Student: The target is a DUF2188 domain-containing protein from Hyphomicrobiales.

Target sequence: MPAKTLFIVQQFERQGKRLVAGRQMDFKTAQEAISRAERDAARVSGVVAIQQTIDTDTGEVLEEPILLGRHGDLPAEFNDN

Starting binder sequence: GRPSRVELARRIVRNVRKLKSVPEVAPEFRRVFRKHGIAEEEYRQFIETAREARKPGNGVGIAFLIVFLLFFPDPFLEDLLRLAEEAARRSAQ

Here is the predicted structure of the unmutated complex.
């Protein structure tokens, strides 16, 4: 199974009452993504680092995404039950 | 039961990858974004990220679209999924 584990950083910028999705970046290791999110925290409204494991052929999500780190403000919908 | 946010995102991406043409469906996607008051910049990011996610073997593109979608409300994701499913069925004929 062609599984690939990816380490993603997603930034957010405040625009009015909402946080709007900003830059996305990928890294080869969890630590790189964690470190980048920590550095970005001082320069953006919010940021999250997430680990994903996907099947690159089908696009299927193979594992529940893992939150590696979060800083600042994230959209409220992210935390909705 | 109700699908999780991750499951909604996964299903949206699966259907987006089945479309014959993103540009042909883009106006319908835009209407869903506007209906839910989502910024034009986020609509444009969705379209660009969807294009990347459709490229064969582009796991980064797929991951980017999943993460992007995780930050939107359930009612929006449900509408977007409904549209993506309908559009994919049209593509399959």
């Amino acid at each position: 199974m062609p599984a690939k584990t990816l380490f993603i950083v997603q930034q957010f910028e405040r625009q009015g009452k909402r946080l709007v999705a900003g830059r996305q970046m990928d890294f080869k290791t969890a630590q790189e993504a964690i470190s980048r999110a920590e550095r970005d925290a001082a320069r953006v409204s919010g940021v999250v680092a997430i680990q994903q494991t996907i099947d690159t052929d089908t696009g299927e999500v193979l594992e529940e995404p893992i939150l590696l780190g979060r800083h600042g403000d994230l959209p409220a919908e992210f935390n909705d039950n | 039961g109700r699908p999780s946010r991750v499951e909604l995102a996964r299903r949206i991406v699966r259907n987006v990858r089945k479309l014959k043409s993103v540009p042909e469906v883009a106006p319908e996607f835009r209407r869903v974004f506007r209906k839910h008051g989502i910024a034009e910049e986020e609509y444009r990011q969705f379209i660009e990220t969807a294009r990347e996610a459709r490229k064969p073997g582009n796991g980064v593109g797929i991951a980017f679209l999943i993460v992007f979608l995780l930050f939107f409300p359930d009612p929006f994701l449900e509408d977007l999924l409904r549209l993506a499913e309908e559009a994919a069925r049209r593509s399959a004929q």

Tutor: All structures and outcomes here are computed predictions, with no experimental confirmation.

Student: Would changing the binder's Glu42 to Leu and Phe64 to His compromise its hold on the target?

Tutor: Yes, probably severely. Leu42 loses a hydrogen bond to the backbone of target Ala21. In helix 4, Phe64 lies against target Ile8, Gln24, Met25 and Asp26, whereas His64 reaches only Leu6. The binder shifts and loses polar contacts elsewhere, and neither substitution can be blamed alone.

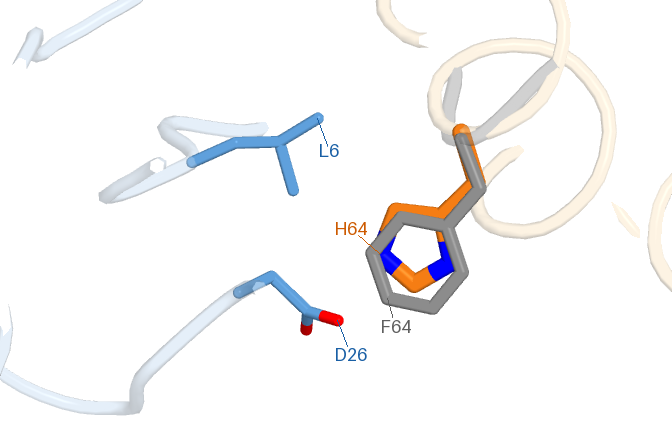
Phe64 to His near target Leu6 and Asp26, with the old binder overlaid on the new pose, the old side chain gray, the new one orange and target residues blue. These views use one predicted model apiece and draw its polar contacts as dashes; the description keeps to bonds found in a majority of the models.

Student: Would Val67 to Leu and Phe71 to Ile make it bind any differently from the baseline, our starting design?

Tutor: Yes, far more weakly, by prediction. Leu67 keeps target Ile8 and Ile50 but loses Gln10 and Gln52. Phe71 sits among target Phe12, Val48, Pro75 and Phe78; Ile71 retains only Phe12 and meets Val20 and Ala21 instead. Both replacements are hydrophobic, so shape probably matters along this face of helix 4.

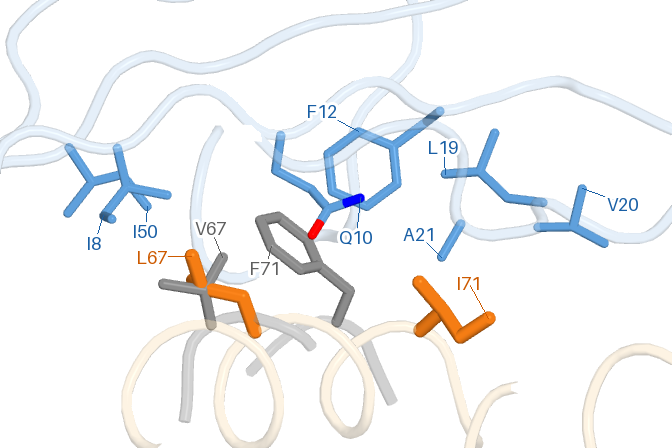
Val67 to Leu and Phe71 to Ile, with target Ile8, Gln10, Phe12, Val20, Ala21 and Ile50.

Student: Could Glu42 to Gln with Leu70 to Ala weaken the interaction?

Tutor: Yes, it likely does. In helix 3, Gln42 keeps the old contacts and adds hydrogen bonds to target Glu13 and Gln15, while position 70 makes little contact either way. But the binder shifts, and its Arg10 loses a salt bridge to target Glu60. The local gains may not repay that disturbance.

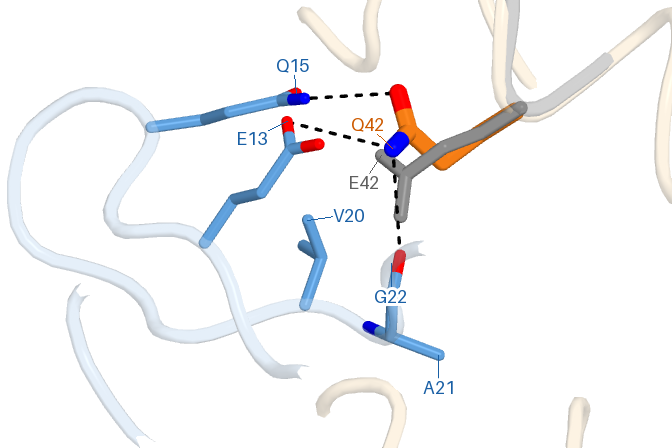
Glu42 to Gln near target Glu13, Gln15, Val20 and Ala21, with the old binder overlaid on the new pose.

Student: Does Arg5 to Lys with Phe71 to Trp improve complementarity at the interface?

Tutor: No, predicted binding worsens. Position 5 only grazes target Glu77 with either side chain. Trp71 keeps the phenylalanine's partners and adds target Ile50, so the contacts don't explain the loss.

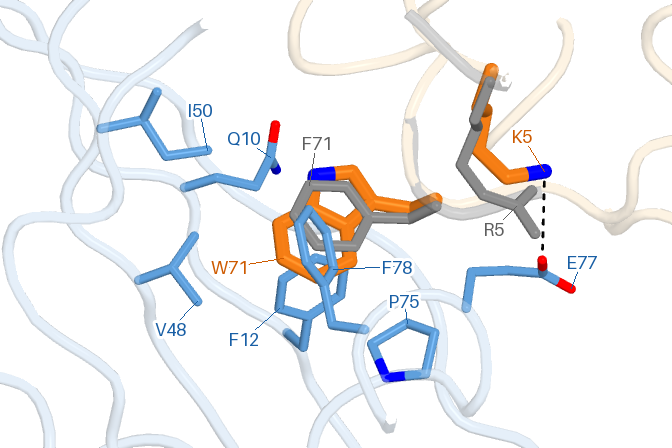
Arg5 to Lys and Phe71 to Trp, with target Phe12, Val48, Ile50, Pro75, Glu77 and Phe78.

Student: Would Phe64 to Tyr and Phe71 to Ile loosen the binder's hold?

Tutor: Yes, they probably would. Tyr64 keeps its neighbors and gains hydrogen bonding to target Asp26, while Ile71 loses target Val48. The smaller side chain may fill that hydrophobic pocket less well, although this candidate doesn't isolate it.

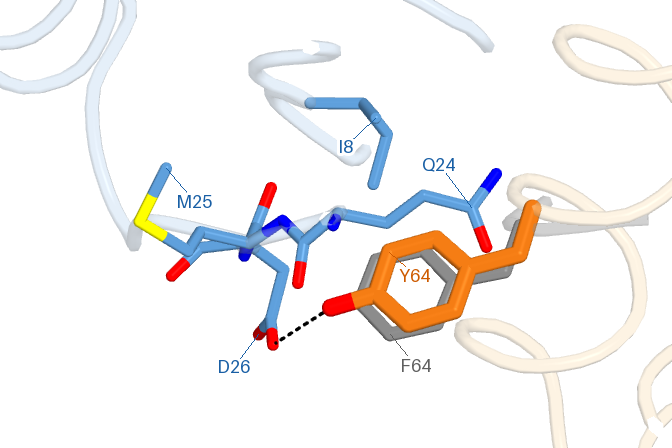
Phe64 to Tyr beside target Ile8, Gln24, Met25 and Asp26.

Student: Would a candidate with Arg17 to Tyr and Gln45 to His bind any differently from the baseline?

Tutor: Yes, it should bind far more weakly. Arg17 and Gln45 hydrogen-bond to the target backbone at Asp57 and Gly22, respectively. Tyr17 merely rests against Asp57, and His45 bonds to target Gln24 instead. Helix 4 also loses contacts, suggesting that these flanking backbone bonds help seat it.

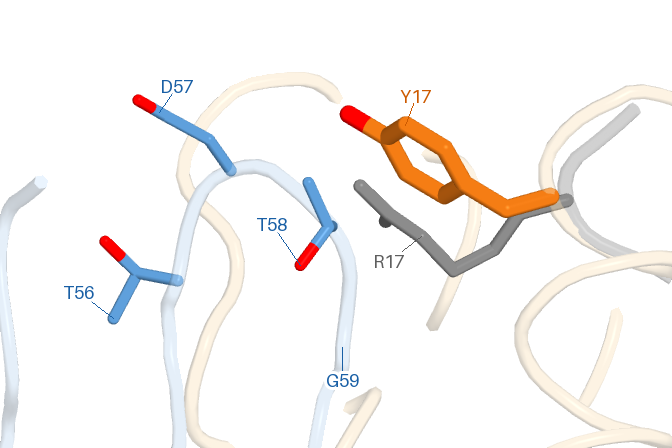
Arg17 to Tyr beside target Thr56, Asp57, Thr58 and Gly59.

Student: Could Glu41 to Arg and Asp74 to Arg weaken the interaction?

Tutor: Unlikely; they should strengthen it. Glu41 hardly reaches the target, but Arg41 forms a salt bridge with target Glu13 and a hydrogen bond to the backbone of Ala21. Position 74, previously without steady contact, now brushes target Asn81. Positive charge plausibly suits the acidic Glu13, though the credit belongs to the pair. Both enter the baseline.

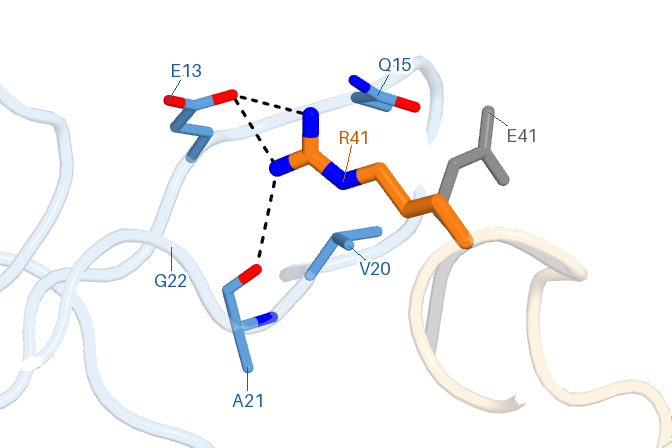
Glu41 to Arg with target Glu13, Gln15 and Ala21.

Student: Does Gly59 to Leu with Ile66 to Phe improve the fit?

Tutor: Yes, predicted binding improves. Glycine offers almost no contact, whereas Leu59 lies against target Lys4, Leu6 and Thr56. Phe66 keeps target Gln52 and Val61 and extends to Pro65. The added hydrophobic bulk probably lets helix 4 cover more surface. Both substitutions join the baseline.

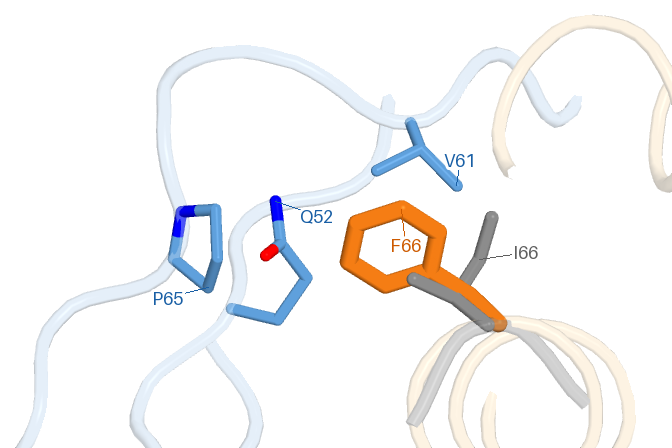
Ile66 to Phe with target Gln52, Val61 and Pro65.

Student: Would Ile38 to Met and Phe64 to Lys compromise the hold of this new baseline?

Tutor: Unlikely; the hold probably stays about the same. Loop position 38 only skims target Arg18 either way. Lys64 loses target Ile8 but still runs along Gln24, Met25 and Asp26, and a new salt bridge to Asp26 may compensate. The baseline stands.

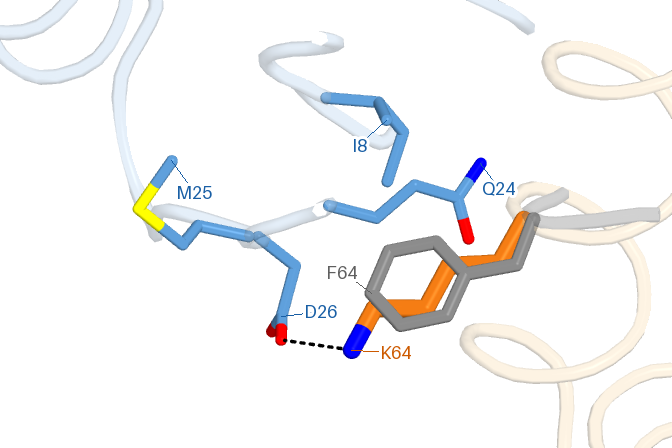
Phe64 to Lys beside target Ile8, Gln24, Met25 and Asp26.

Student: Would Arg5 to Tyr and Phe64 to His change how it binds?

Tutor: Yes, it is expected to bind more weakly. In this baseline, Arg5 of helix 1 hydrogen-bonds to the target backbone at Glu77, Phe78 and Asp80; Tyr5 just leans on Glu77. His64 gains hydrogen bonds to target Gln24 and Asp26 but loses Ile8. Either loss could contribute.

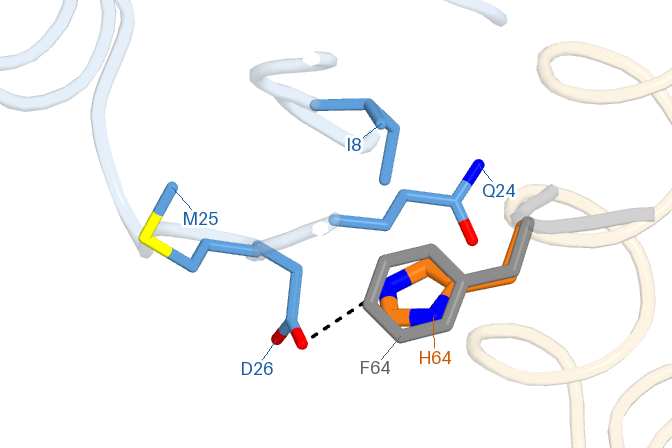
Phe64 to His beside target Ile8, Gln24, Met25 and Asp26.

Student: Could Gln45 to Ile with Val60 to Tyr weaken the interaction?

Tutor: Yes, that is likely. Ile45 touches target Ala21, but its nonpolar side chain cannot replace glutamine's hydrogen bond to Gly22. Tyr60 keeps target Asp26 and loses Leu6, which also slips away from the binder's Leu59.

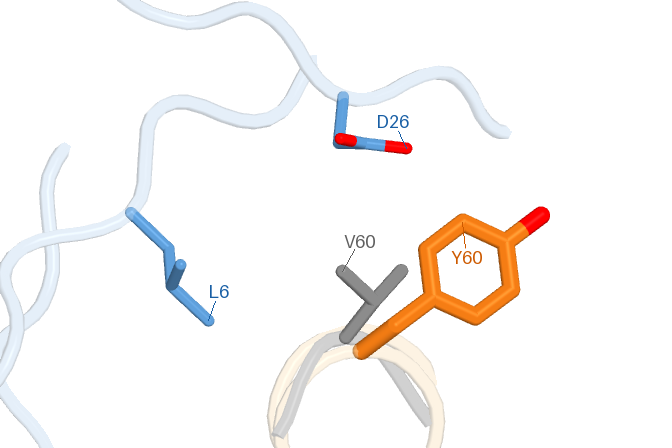
Val60 to Tyr with target Leu6 and Asp26.

Student: Does Leu59 to Ile with Phe66 to Asn improve complementarity?

Tutor: No, predicted binding is essentially unchanged. Ile59 exchanges target Leu6 for Ile54, and Asn66 keeps only target Val61, while the binder's Val67 regains target Gln52. The ring at 66 seems dispensable in this combination, but neither substitution is carried forward.

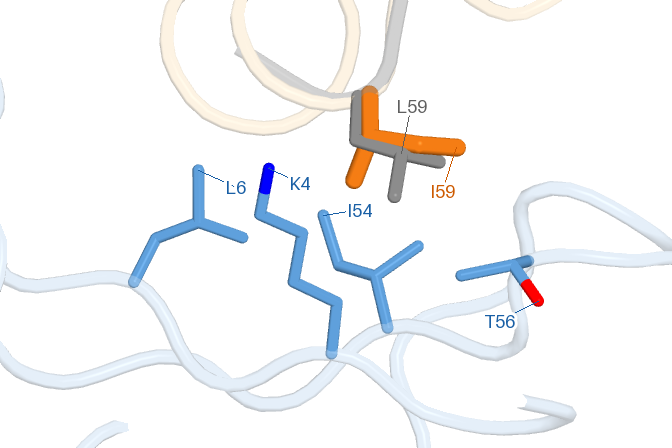
Leu59 to Ile among target Lys4, Leu6, Ile54 and Thr56.

Student: Would Val60 to Tyr and Phe66 to Tyr compromise the hold?

Tutor: Yes, probably. Tyr66 keeps the same partners, and Tyr60 adds target Ile8 and a hydrogen bond to the backbone of Phe27. However, the binder's Leu59 and Ala63 both lose target Leu6, so a large ring at 60 may disturb its neighbors.

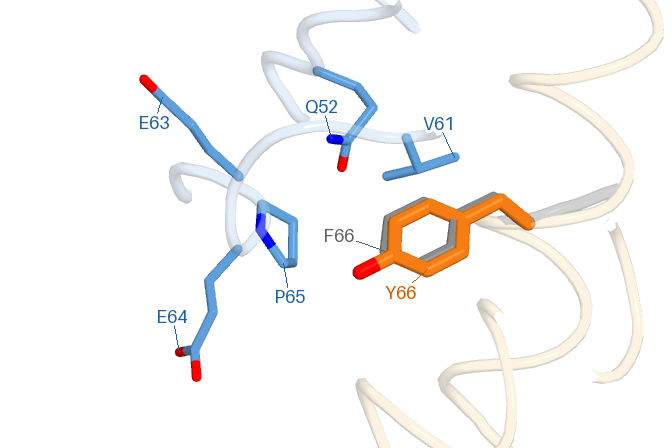
Phe66 to Tyr with target Gln52, Val61 and Pro65.

Student: Would Arg5 to Lys and Phe68 to Ser leave it binding any differently?

Tutor: No, essentially no differently, as modelled. Lys5 keeps the bond to the backbone of target Glu77, though not those to Phe78 and Asp80. Ser68 gives up the ring's contact with target Ala21, which appears to be peripheral. The baseline stays.

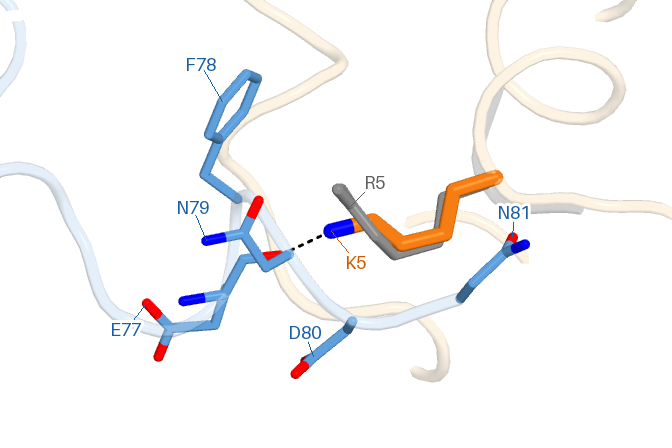
Arg5 to Lys beside target Glu77, Phe78, Asp80 and Asn81.

Student: Could Ile62 to Trp and Leu70 to Ile weaken the interaction?

Tutor: Yes, they likely weaken it. Ile62 nestles against target Ile54 and Gly59, but the larger Trp62 meets only Gly59. Leu70 now rests on target Pro65, which Ile70 scarcely reaches. Shape again seems to matter more than hydrophobicity alone.

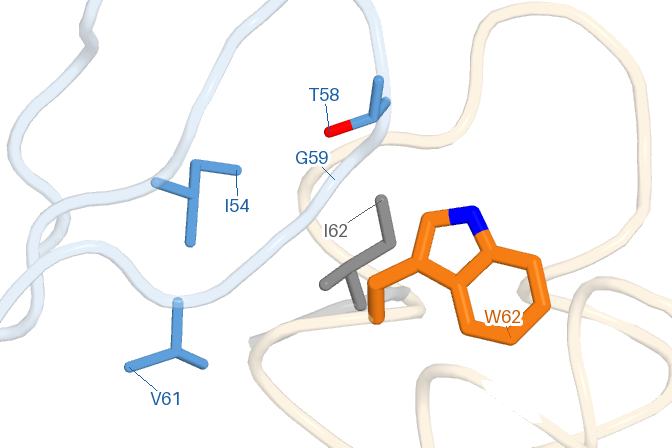
Ile62 to Trp with target Ile54, Thr58, Gly59 and Val61.

Student: Does Phe64 to Leu with Phe72 to Met improve the fit?

Tutor: No, computed binding is about the same. Leu64 loses target Met25 and Asp26 but retains Ile8 and the backbone hydrogen bond to Gln24. Loop position 72 only grazes target Glu77 before and after. Neither substitution is kept.

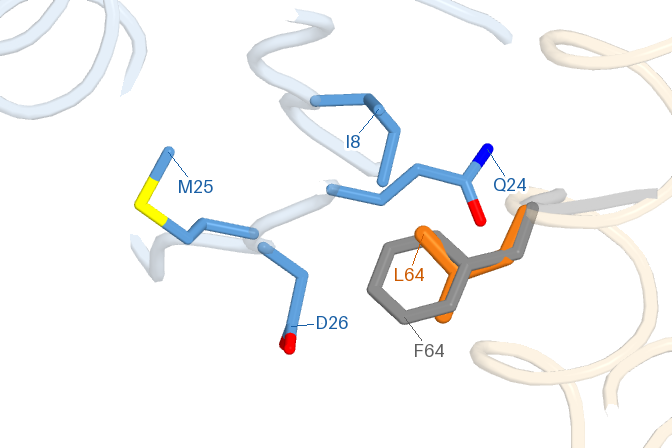
Phe64 to Leu beside target Ile8, Gln24, Met25 and Asp26.

Student: Which candidate ranks best overall?

Tutor: The one carrying Glu41 to Arg, Asp74 to Arg, Gly59 to Leu and Ile66 to Phe. It is predicted to bind far better than the start, with a confidently modelled interface.

Its sequence: GRPSRVELARRIVRNVRKLKSVPEVAPEFRRVFRKHGIAEREYRQFIETAREARKPGNLVGIAFLFVFLLFFPRPFLEDLLRLAEEAARRSAQ

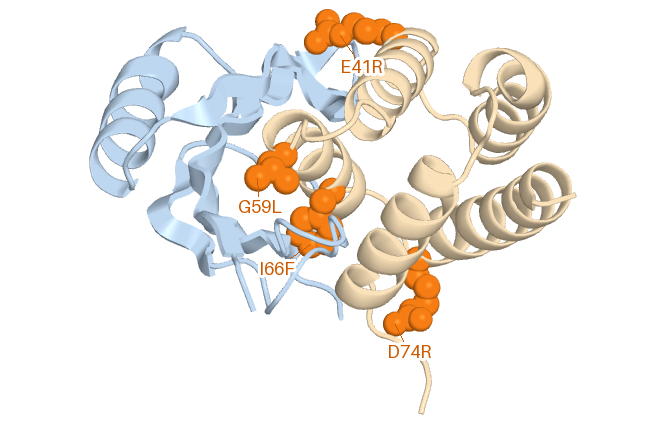
The whole final complex, with the target pale blue, the binder pale orange and side chains that differ from the start as orange spheres.

Student: What does this target want from a binder?

Tutor: The predictions favor a hydrophobic helix 4 lying across the target's strands, with Leu or Ile at 59, compact Val60 and Val67, Ile62, and Phe71 in the pocket around target Phe12 and Phe78. Phe66 works alongside Leu59, though Asn is tolerated alongside Ile59. Positions 64 and 68 need not be aromatic: candidates with Lys64, Leu64 or Ser68 hold level.

Around that core, they favor polar side chains that reach the target's backbone and acidic residues: Arg or Lys at 5, Arg10, Arg14, Arg17, Gln45, and Arg41 paired with Arg74. The binder's Glu42 complements target Arg18.

They disfavor candidates with Ile or Trp at 71, Leu67, Tyr60, Trp62 or His64, and those replacing Arg17, Glu42 or Gln45. Since every substitution comes with a partner, each preference is an inference. Overall, the predictions favor added contacts that leave the rest of the interface seated.